# Fitting a minibinder to a Nudix hydrolase

How can a small helical protein grip a surface that mixes prolines, aromatic rings, charged side chains and exposed backbone? Burying a nonpolar group is generally rewarded, but a polar group stripped of water needs a new partner. That is the problem posed by our target, a Nudix hydrolase domain-containing protein from Alphaproteobacteria.

Target: MESGAPFHGGKIALLHDRTLLVYLRDDKPDIPYPACWDLPGGGREGSESPLDCVRRESREEFGIDILPEAIIWQTFLPPALPGRAGSYFFVATLDAVQISKVVFGDEGQDWAMMDIDEYIDHPRGIQFLKQRLKEFLKASGYGNAEGQ

Starting binder, 72 residues: EAAEEAAEEFELTFDEEEALDELIAEAGVELDDEEEALLLAAFFYESSSAPHASFAERLANLREMIEILERQ

A model of the two together, with the target as the first chain:
């Protein structure tokens, strides 16, 4: 059913232990999710693969180079509208050296490493991202004493 | 080919598409398929009084229409 569906972009959850790289969107009235905490990602460019899309966005937005081996989970989100493209959601691990090298651009108000449970409960978190993070946690057992 | 041209005519940014998808998913929980189809037609067709409305304005109008339908 979802096989063969085109994609228009992706998001990536970059995890270090139980913290997640997030950024605070600009508080502008004409953009979606103003002043919400968002994850790295964005729209597809050219014919890039879903992984190349989120790797490019992570590099552009935060100066982080995500190795394919760091990807630990992914899922596809079908579009809500007939004839439109869906999107991908990835989860990857991030080490302390990469965090220390973050270069945050001028787009957005701030960035942080936020506890993943705090994000899921955050009033300014983005609901569809919260749902994907919950799916990941349930599917993977990430952060459980025995389950990884 | 015609699908590619239609997609180009409805160029939404990734964030705009995700916001629309989220709003529709919320409405789908409380609206039937016919109601969803009517809302989508109104959003994409220039049947509104503001045919030059931005995406943000169209989305706000769609949200208001959903709230009205939910009160019935």
């Amino acid at each position: 059913m979802e096989s063969g569906a085109p994609f228009h972009g992706g998001k990536i959850a970059l995890l270090h232990d139980r913290t997640l790289l997030v950024y605070l969107r600009d508080d502008k009235p004409d953009i979606p999710y103003p002043a919400c905490w968002d994850l790295p990602g964005g729209g597809r460019e050219g014919s890039e693969s879903p992984l190349d899309c989120v790797r490019r966005e992570s590099r552009e937005e935060f100066g982080i180079d995500i190795l394919p081996e760091a990807i630990i989970w992914q899922t596809f989100l079908p579009p809500a509208l007939p004839g439109r493209a869906g999107s991908y959601f990835f989860v990857a691990t991030l080490d302390a050296v990469q965090i220390s090298k973050v270069v945050f651009g001028d787009e957005g108000q701030d960035w942080a490493m936020m506890d993943i449970d705090e994000y899921i409960d955050h009033p300014r978190g983005i609901q569809f991202l919260k749902q994907r993070l919950k799916e990941f946690l349930k599917a993977s057992g990430y952060g459980n004493a025995e389950g990884q | 080919e015609a699908a590619e041209e239609a997609a180009e005519e409805f160029e939404l940014t990734f964030d705009e598409e995700e916001a629309l998808d989220e709003l529709i998913a919320e409405a789908g929980v409380e609206l039937d398929d016919e109601e969803e189809a009517l809302l989508l037609a109104a959003f994409f067709y220039e049947s509104s009084s503001a045919p030059h409305a931005s995406f943000a304005e169209r989305l706000a109008n769609l949200r208001e229409m959903i709230e009205i339908l939910e009160r019935q």

Every structure here, and every gain, loss or tie, is calculated rather than measured. The starting binder has no reliably modelled position on the target. Each trial edits the best design so far and is compared with it.

## Trial 1: E16A and E22Y

What happens when two glutamates in the binder's first helix become alanine and tyrosine?

Prediction: The pair underperforms in silico. Neither version docks convincingly, so contacts offer no explanation. We keep the starting design.

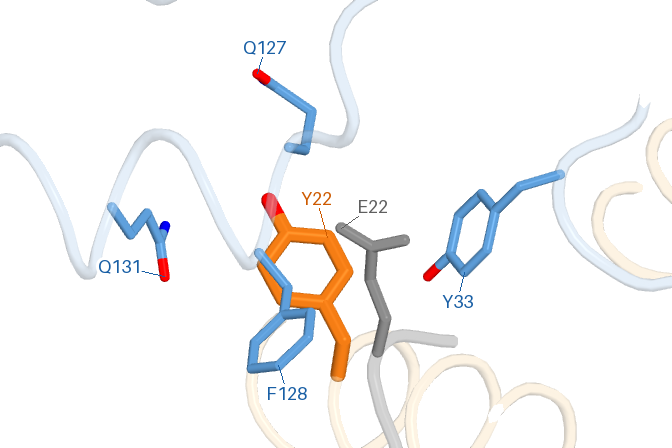
E22Y near target Tyr33, Gln127 and Phe128, with the old side chain gray, the new one orange and target residues blue. Dashes in these pictures mark polar contacts in a single prediction; the text counts only contacts that most of the models share.

## Trial 2: D21N and A56K

What if the first helix trades an aspartate for asparagine while the third gains a lysine?

Prediction: The calculation favors these edits, and both carry forward. A credible complex appears, in which binder Asn21 rests on target Ala80 and hydrogen-bonds to its backbone. Binder Lys56 only grazes target Pro29. The amide looks the likelier contributor, but neither edit is tested alone.

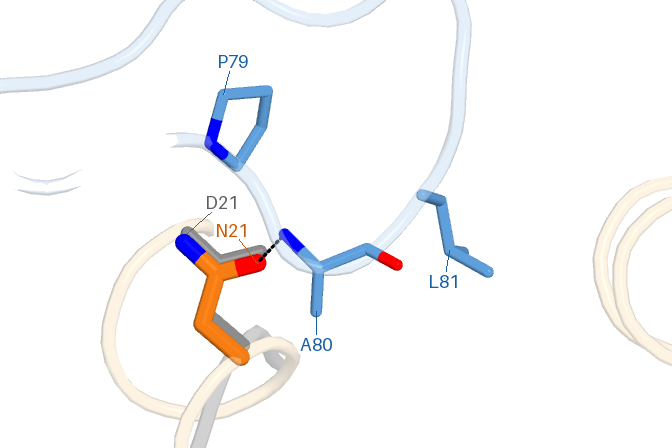
D21N beside target Pro79, Ala80 and Leu81.

## Trial 3: N21H

How does histidine fare in place of that asparagine?

Prediction: The edit is disfavored, and Asn21 stays. The binder, previously hydrogen-bonded to target Ala80, can no longer be placed with confidence. Histidine also forms hydrogen bonds, but its bulkier ring may fit poorly against this loop.

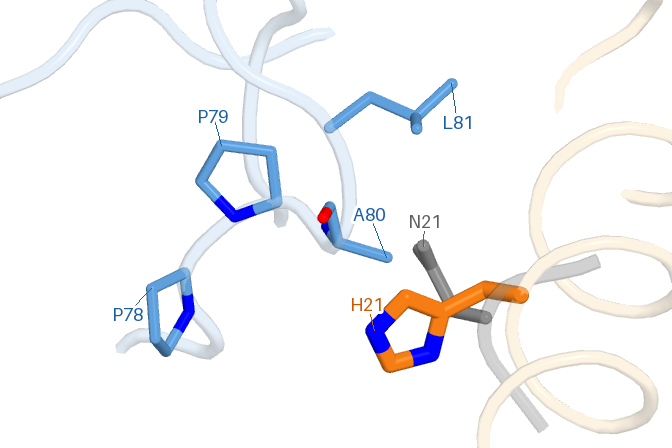
N21H beside target Pro78 through Leu81.

## Trial 4: F14S and E18D

What comes of shrinking two side chains in the first helix?

Prediction: This variant outperforms in silico and becomes the best design so far. Binder Phe14 lies against target His8, Lys11, Ser87 and several glycines, whereas Ser14 simply hydrogen-bonds to His8. Binder Asp18 keeps the glutamate's packing on target Phe128 but gives up its contacts with His8.

Meanwhile, binder Asp15 gains a salt bridge to target Lys11, and binder Asn21 reaches target Pro79. Removing the ring may let the charges meet, although the two edits cannot be separated.

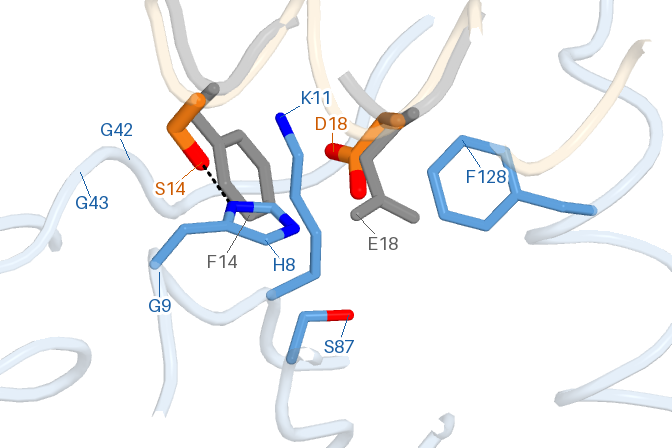
F14S and E18D with target His8, Lys11 and Phe128.

## Trial 5: E17D and N21E

Suppose one first-helix side chain shortens while another lengthens and gains a charge. What follows?

Prediction: The variant is predicted to bind more weakly and is dropped. Binder Asp17 still packs on target His8 and forms a salt bridge with Arg84, and binder Glu21 preserves asparagine's contacts with target Pro79 and Ala80. New contacts even appear elsewhere, leaving the decline unexplained.

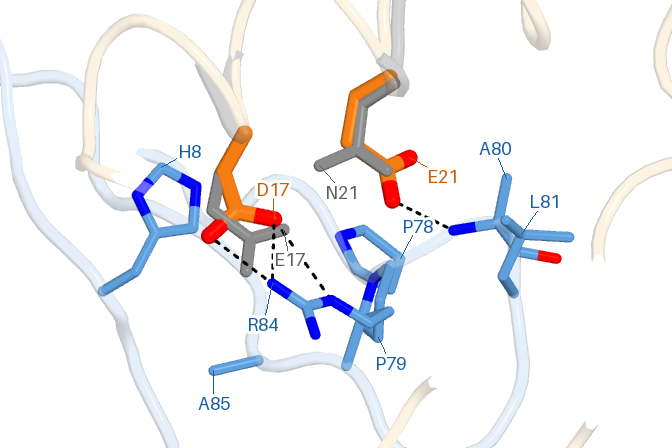
E17D and N21E with target His8, Ala80 and Arg84.

## Trial 6: A19L and I24M

How do longer nonpolar side chains affect the first helix?

Prediction: The calculation disfavors them, so neither is kept. Binder Leu19 adds target Pro32 to alanine's contact with Tyr33, while binder Met24, like isoleucine, covers target Ala80 and Leu81. Despite gains elsewhere, binder Phe44 leaves target Arg84. Extra bulk may shift the fit.

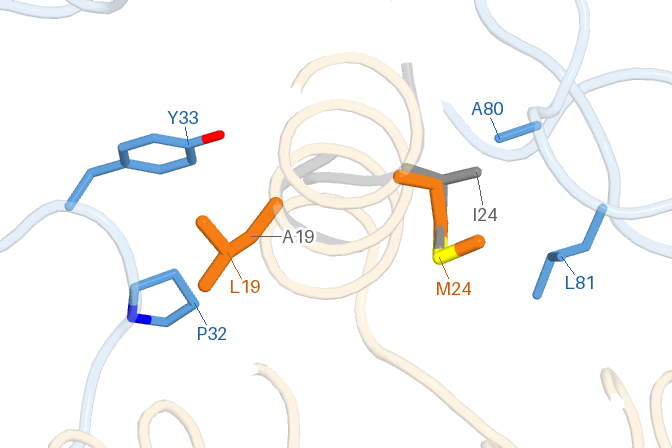
A19L and I24M with target Pro32, Tyr33, Ala80 and Leu81.

## Trial 7: E17V and F55Y

What about valine in the first helix and tyrosine in the third?

Prediction: The pair is predicted to be very harmful and is discarded. No dependable docking remains. Binder Phe55 only brushes target Pro32, whereas binder Glu17 packs on target His8 and pairs with Arg84. Valine cannot form that salt bridge, making it the stronger suspect.

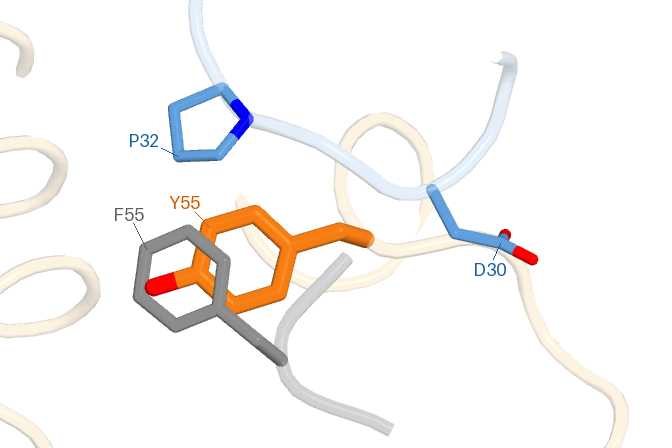
F55Y near target Asp30 and Pro32, with the variant overlaid on the earlier design's pose.

## Trial 8: F55S

What if that third-helix phenylalanine becomes serine instead?

Prediction: The edit underperforms in silico, and Phe55 remains. Binder Ser55 makes more contact than the ring, hydrogen-bonding to the target backbone at Pro29 and Ile31 and packing on Ile31 and Pro32. However, binder Asp15 loses target Lys11, and binder Phe44 loses target Arg84. The local gain seems to cost more elsewhere.

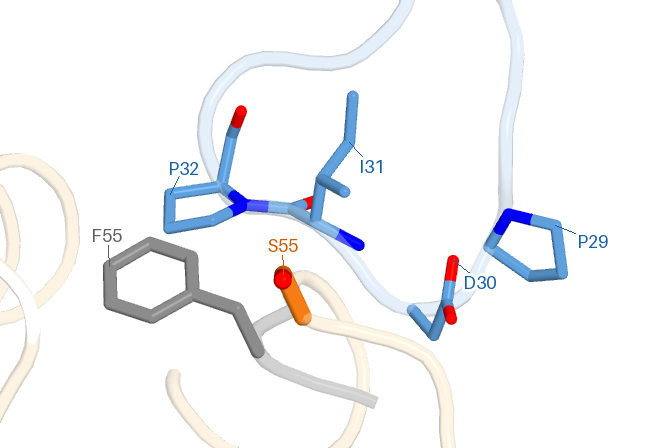
F55S beside target Pro29 through Pro32, with the old binder overlaid on the new pose.

## Trial 9: N21M and F44L

How does the binder respond to methionine in its first helix and leucine in its second?

Prediction: Weaker binding is expected, so both edits are dropped. Binder Met21 touches target Leu77, Ala80 and Phe128, but lacks asparagine's hydrogen bond. Binder Leu44 fails to maintain the ring's contact with target Arg84, and binder Ile24 slips off target Leu81. Any of these losses could matter.

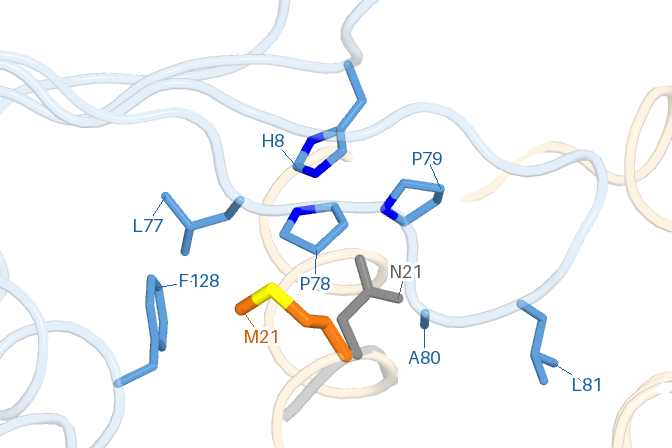
N21M with target Leu77, Ala80 and Phe128.

## Trial 10: E36P

What does proline do in the binder's second helix?

Prediction: It is predicted to be harmful, and Glu36 stays. The glutamate packs on target Leu81 and Pro82, while proline makes no lasting contact. Binder Asp15 and Phe44 also lose their partners, target Lys11 and Arg84, despite new backbone hydrogen bonds to Arg84. Proline may lack the necessary reach, and can also disturb a helix.

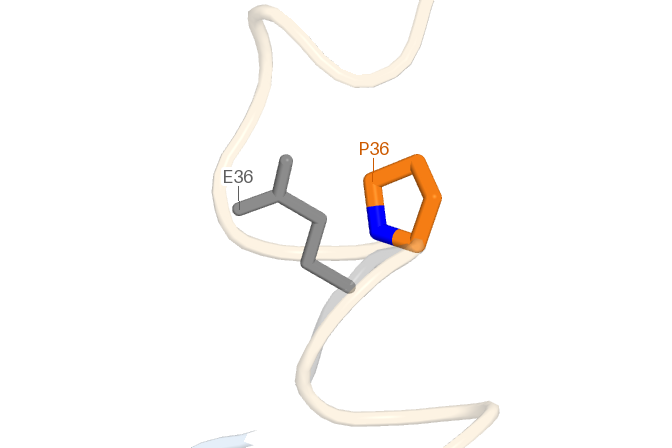
E36P, with the old binder overlaid on the new pose and no target residue close enough to draw.

## Trial 11: E26K and F44Y

What follows from reversing a first-helix charge and adding a hydroxyl to a second-helix ring?

Prediction: The combination is disfavored and set aside. Binder Lys26 loses the glutamate's faint contact with target Gln127. Binder Tyr44, unlike phenylalanine, does not stay against target Arg84, so aromatic character alone appears insufficient there. Either edit could be responsible.

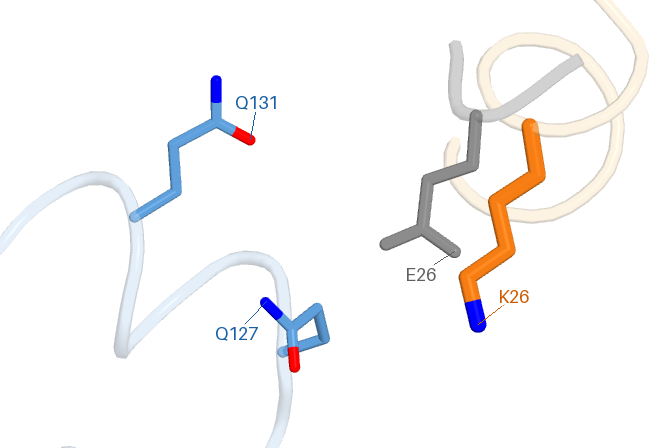
E26K near target Gln127 and Gln131.

## Trial 12: E17Q and A19Y

How do an amide and an aromatic ring fare in the first helix?

Prediction: This variant underperforms badly in silico and is discarded. Its placement becomes uncertain. Binder Gln17 lacks the charge that pairs with target Arg84, and binder Tyr19 may crowd target Tyr33, where alanine sits. Both uncharged replacements for Glu17 accompany a large decline, though each comes with a second edit.

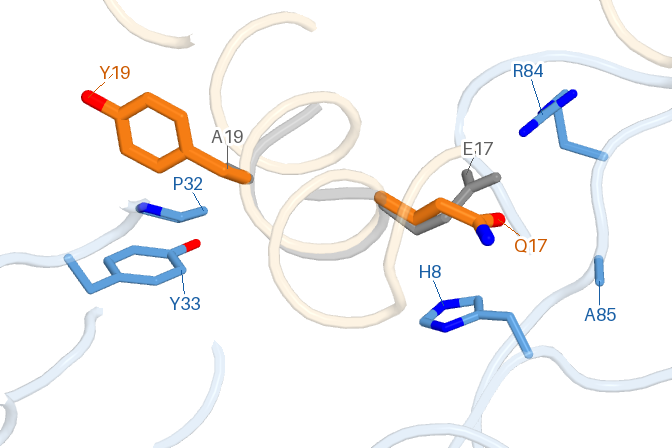
E17Q and A19Y with target His8, Pro32, Tyr33 and Arg84.

## Trial 13: E36D

What if the binder's Glu36 keeps its charge but loses one carbon?

Prediction: The calculation disfavors the edit, and glutamate is retained. Aspartate no longer holds against target Leu81 and Pro82. Binder Phe44 again leaves target Arg84, although other contacts form. Together with the proline result, this suggests that length matters here.

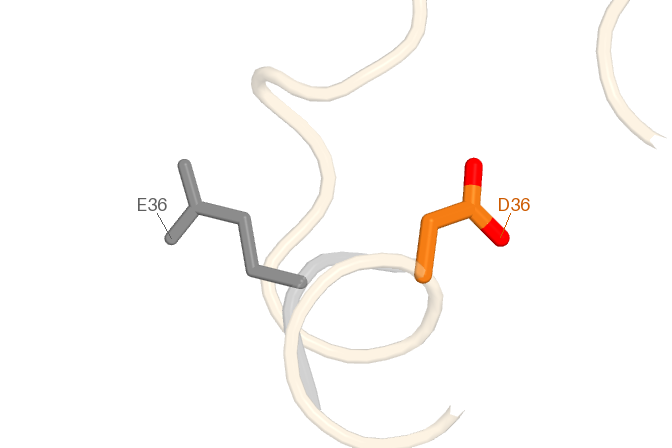
E36D, with the old binder overlaid on the new pose and no target residue close enough to draw.

## Trial 14: L20N

What happens when a first-helix leucine becomes a polar residue of similar size?

Prediction: Binding is predicted to be much weaker, so Leu20 stays. It packs on target Leu81, and with asparagine the model finds no trustworthy arrangement. An amide is probably a poor partner for that hydrocarbon side chain.

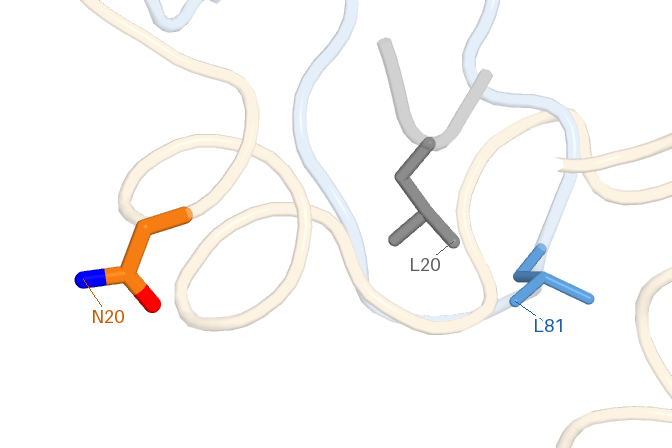
L20N beside target Leu81, with the variant overlaid on the earlier design's pose.

## Trial 15: L59M

What comes of exchanging leucine for methionine in the third helix?

Prediction: The edit is predicted to be helpful and carries forward. Neither side chain consistently touches the target, so contacts do not explain the gain. Packing within the binder is one possibility.

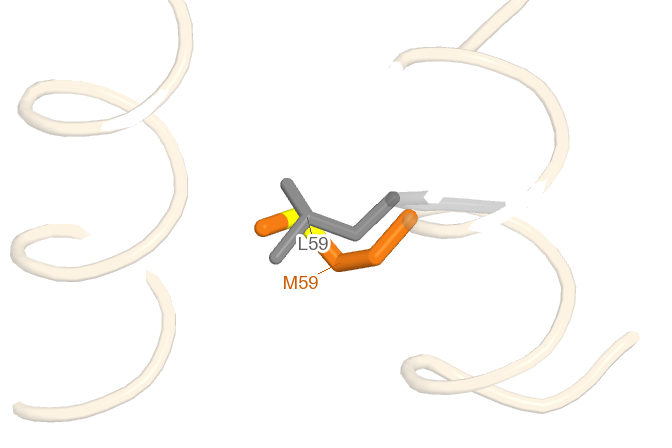
L59M, with no target residue close enough to draw.

## Trial 16: L40Y

How does tyrosine compare with leucine in the second helix?

Prediction: Tighter binding is predicted, and the edit is kept. Binder Tyr40 preserves leucine's packing on target Leu81, and also packs on and hydrogen-bonds to target Arg84. A ring tipped with a hydroxyl plausibly suits these neighbors, one nonpolar and one charged.

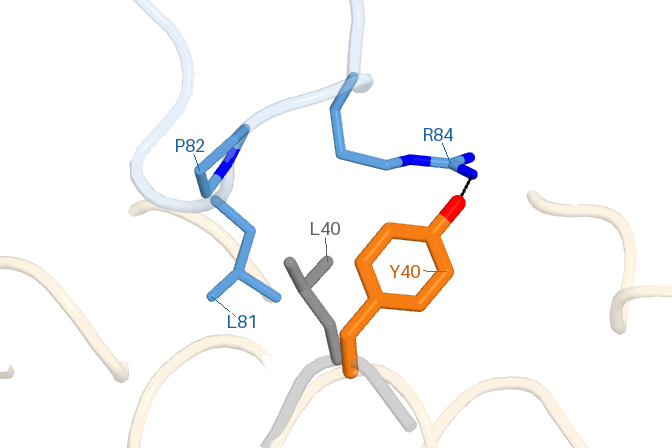
L40Y with target Leu81, Pro82 and Arg84.

## Trial 17: A7F

What does phenylalanine do in the loop before the binder's first helix?

Prediction: It is predicted to be harmless but brings no clear gain, so Ala7 remains. Neither residue settles against the target. Binder Tyr40 loses its hydrogen bond to target Arg84 without an evident penalty, suggesting that this bond is not the whole of tyrosine's benefit.

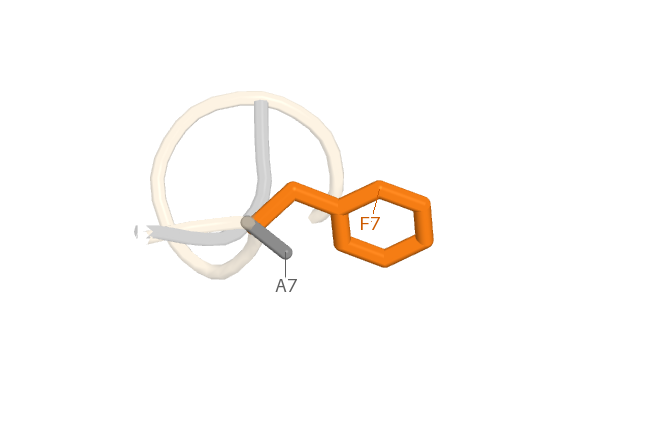
A7F, with no target residue close enough to draw.

## What the target wants

The best design overall comes from trial 16 and carries F14S, E18D, D21N, L40Y, A56K and L59M. It far outperforms the start in silico, with a confidently modelled interface.

Final binder: EAAEEAAEEFELTSDEEDALNELIAEAGVELDDEEEALLYAAFFYESSSAPHASFKERMANLREMIEILERQ

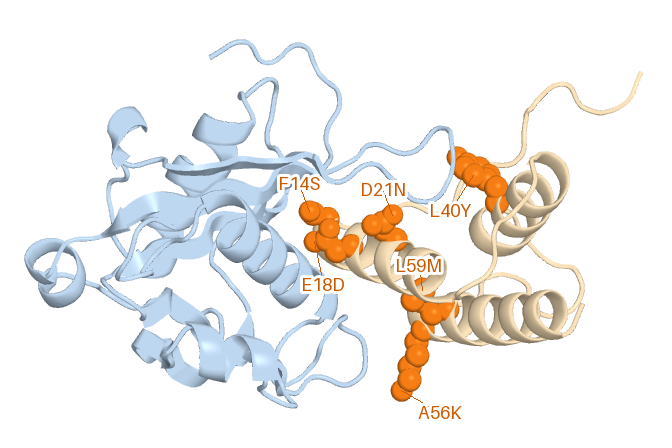
The final complex, with the target pale blue, the binder pale orange and side chains that differ from the start as orange spheres.

The predictions favor covering the target loop from Pro79 to Arg84. Binder Leu20 and Ile24 supply nonpolar packing on Leu81, the long Glu36 reaches Leu81 and Pro82, and the compact Asn21 hydrogen-bonds to the backbone of Ala80. Target Arg84 takes salt bridges from binder Glu9 and Glu17 and ring contacts from Tyr40 and Phe44.

Elsewhere, the favored design has small polar side chains, Ser14 and Asp18, at target His8. Binder Asp15 pairs with target Lys11 and Arg25, although it lies near the like-charged Asp38. Binder Ala19 and Glu22 meet target Tyr33.

The calculations argue against a polar residue at binder position 20, histidine at 21, a shorter side chain at 36 and serine at 55. Paired edits also suggest avoiding an uncharged residue at 17, added bulk at 19 and replacement of Phe44. Extra contacts alone do not earn a better prediction, especially when established ones are lost.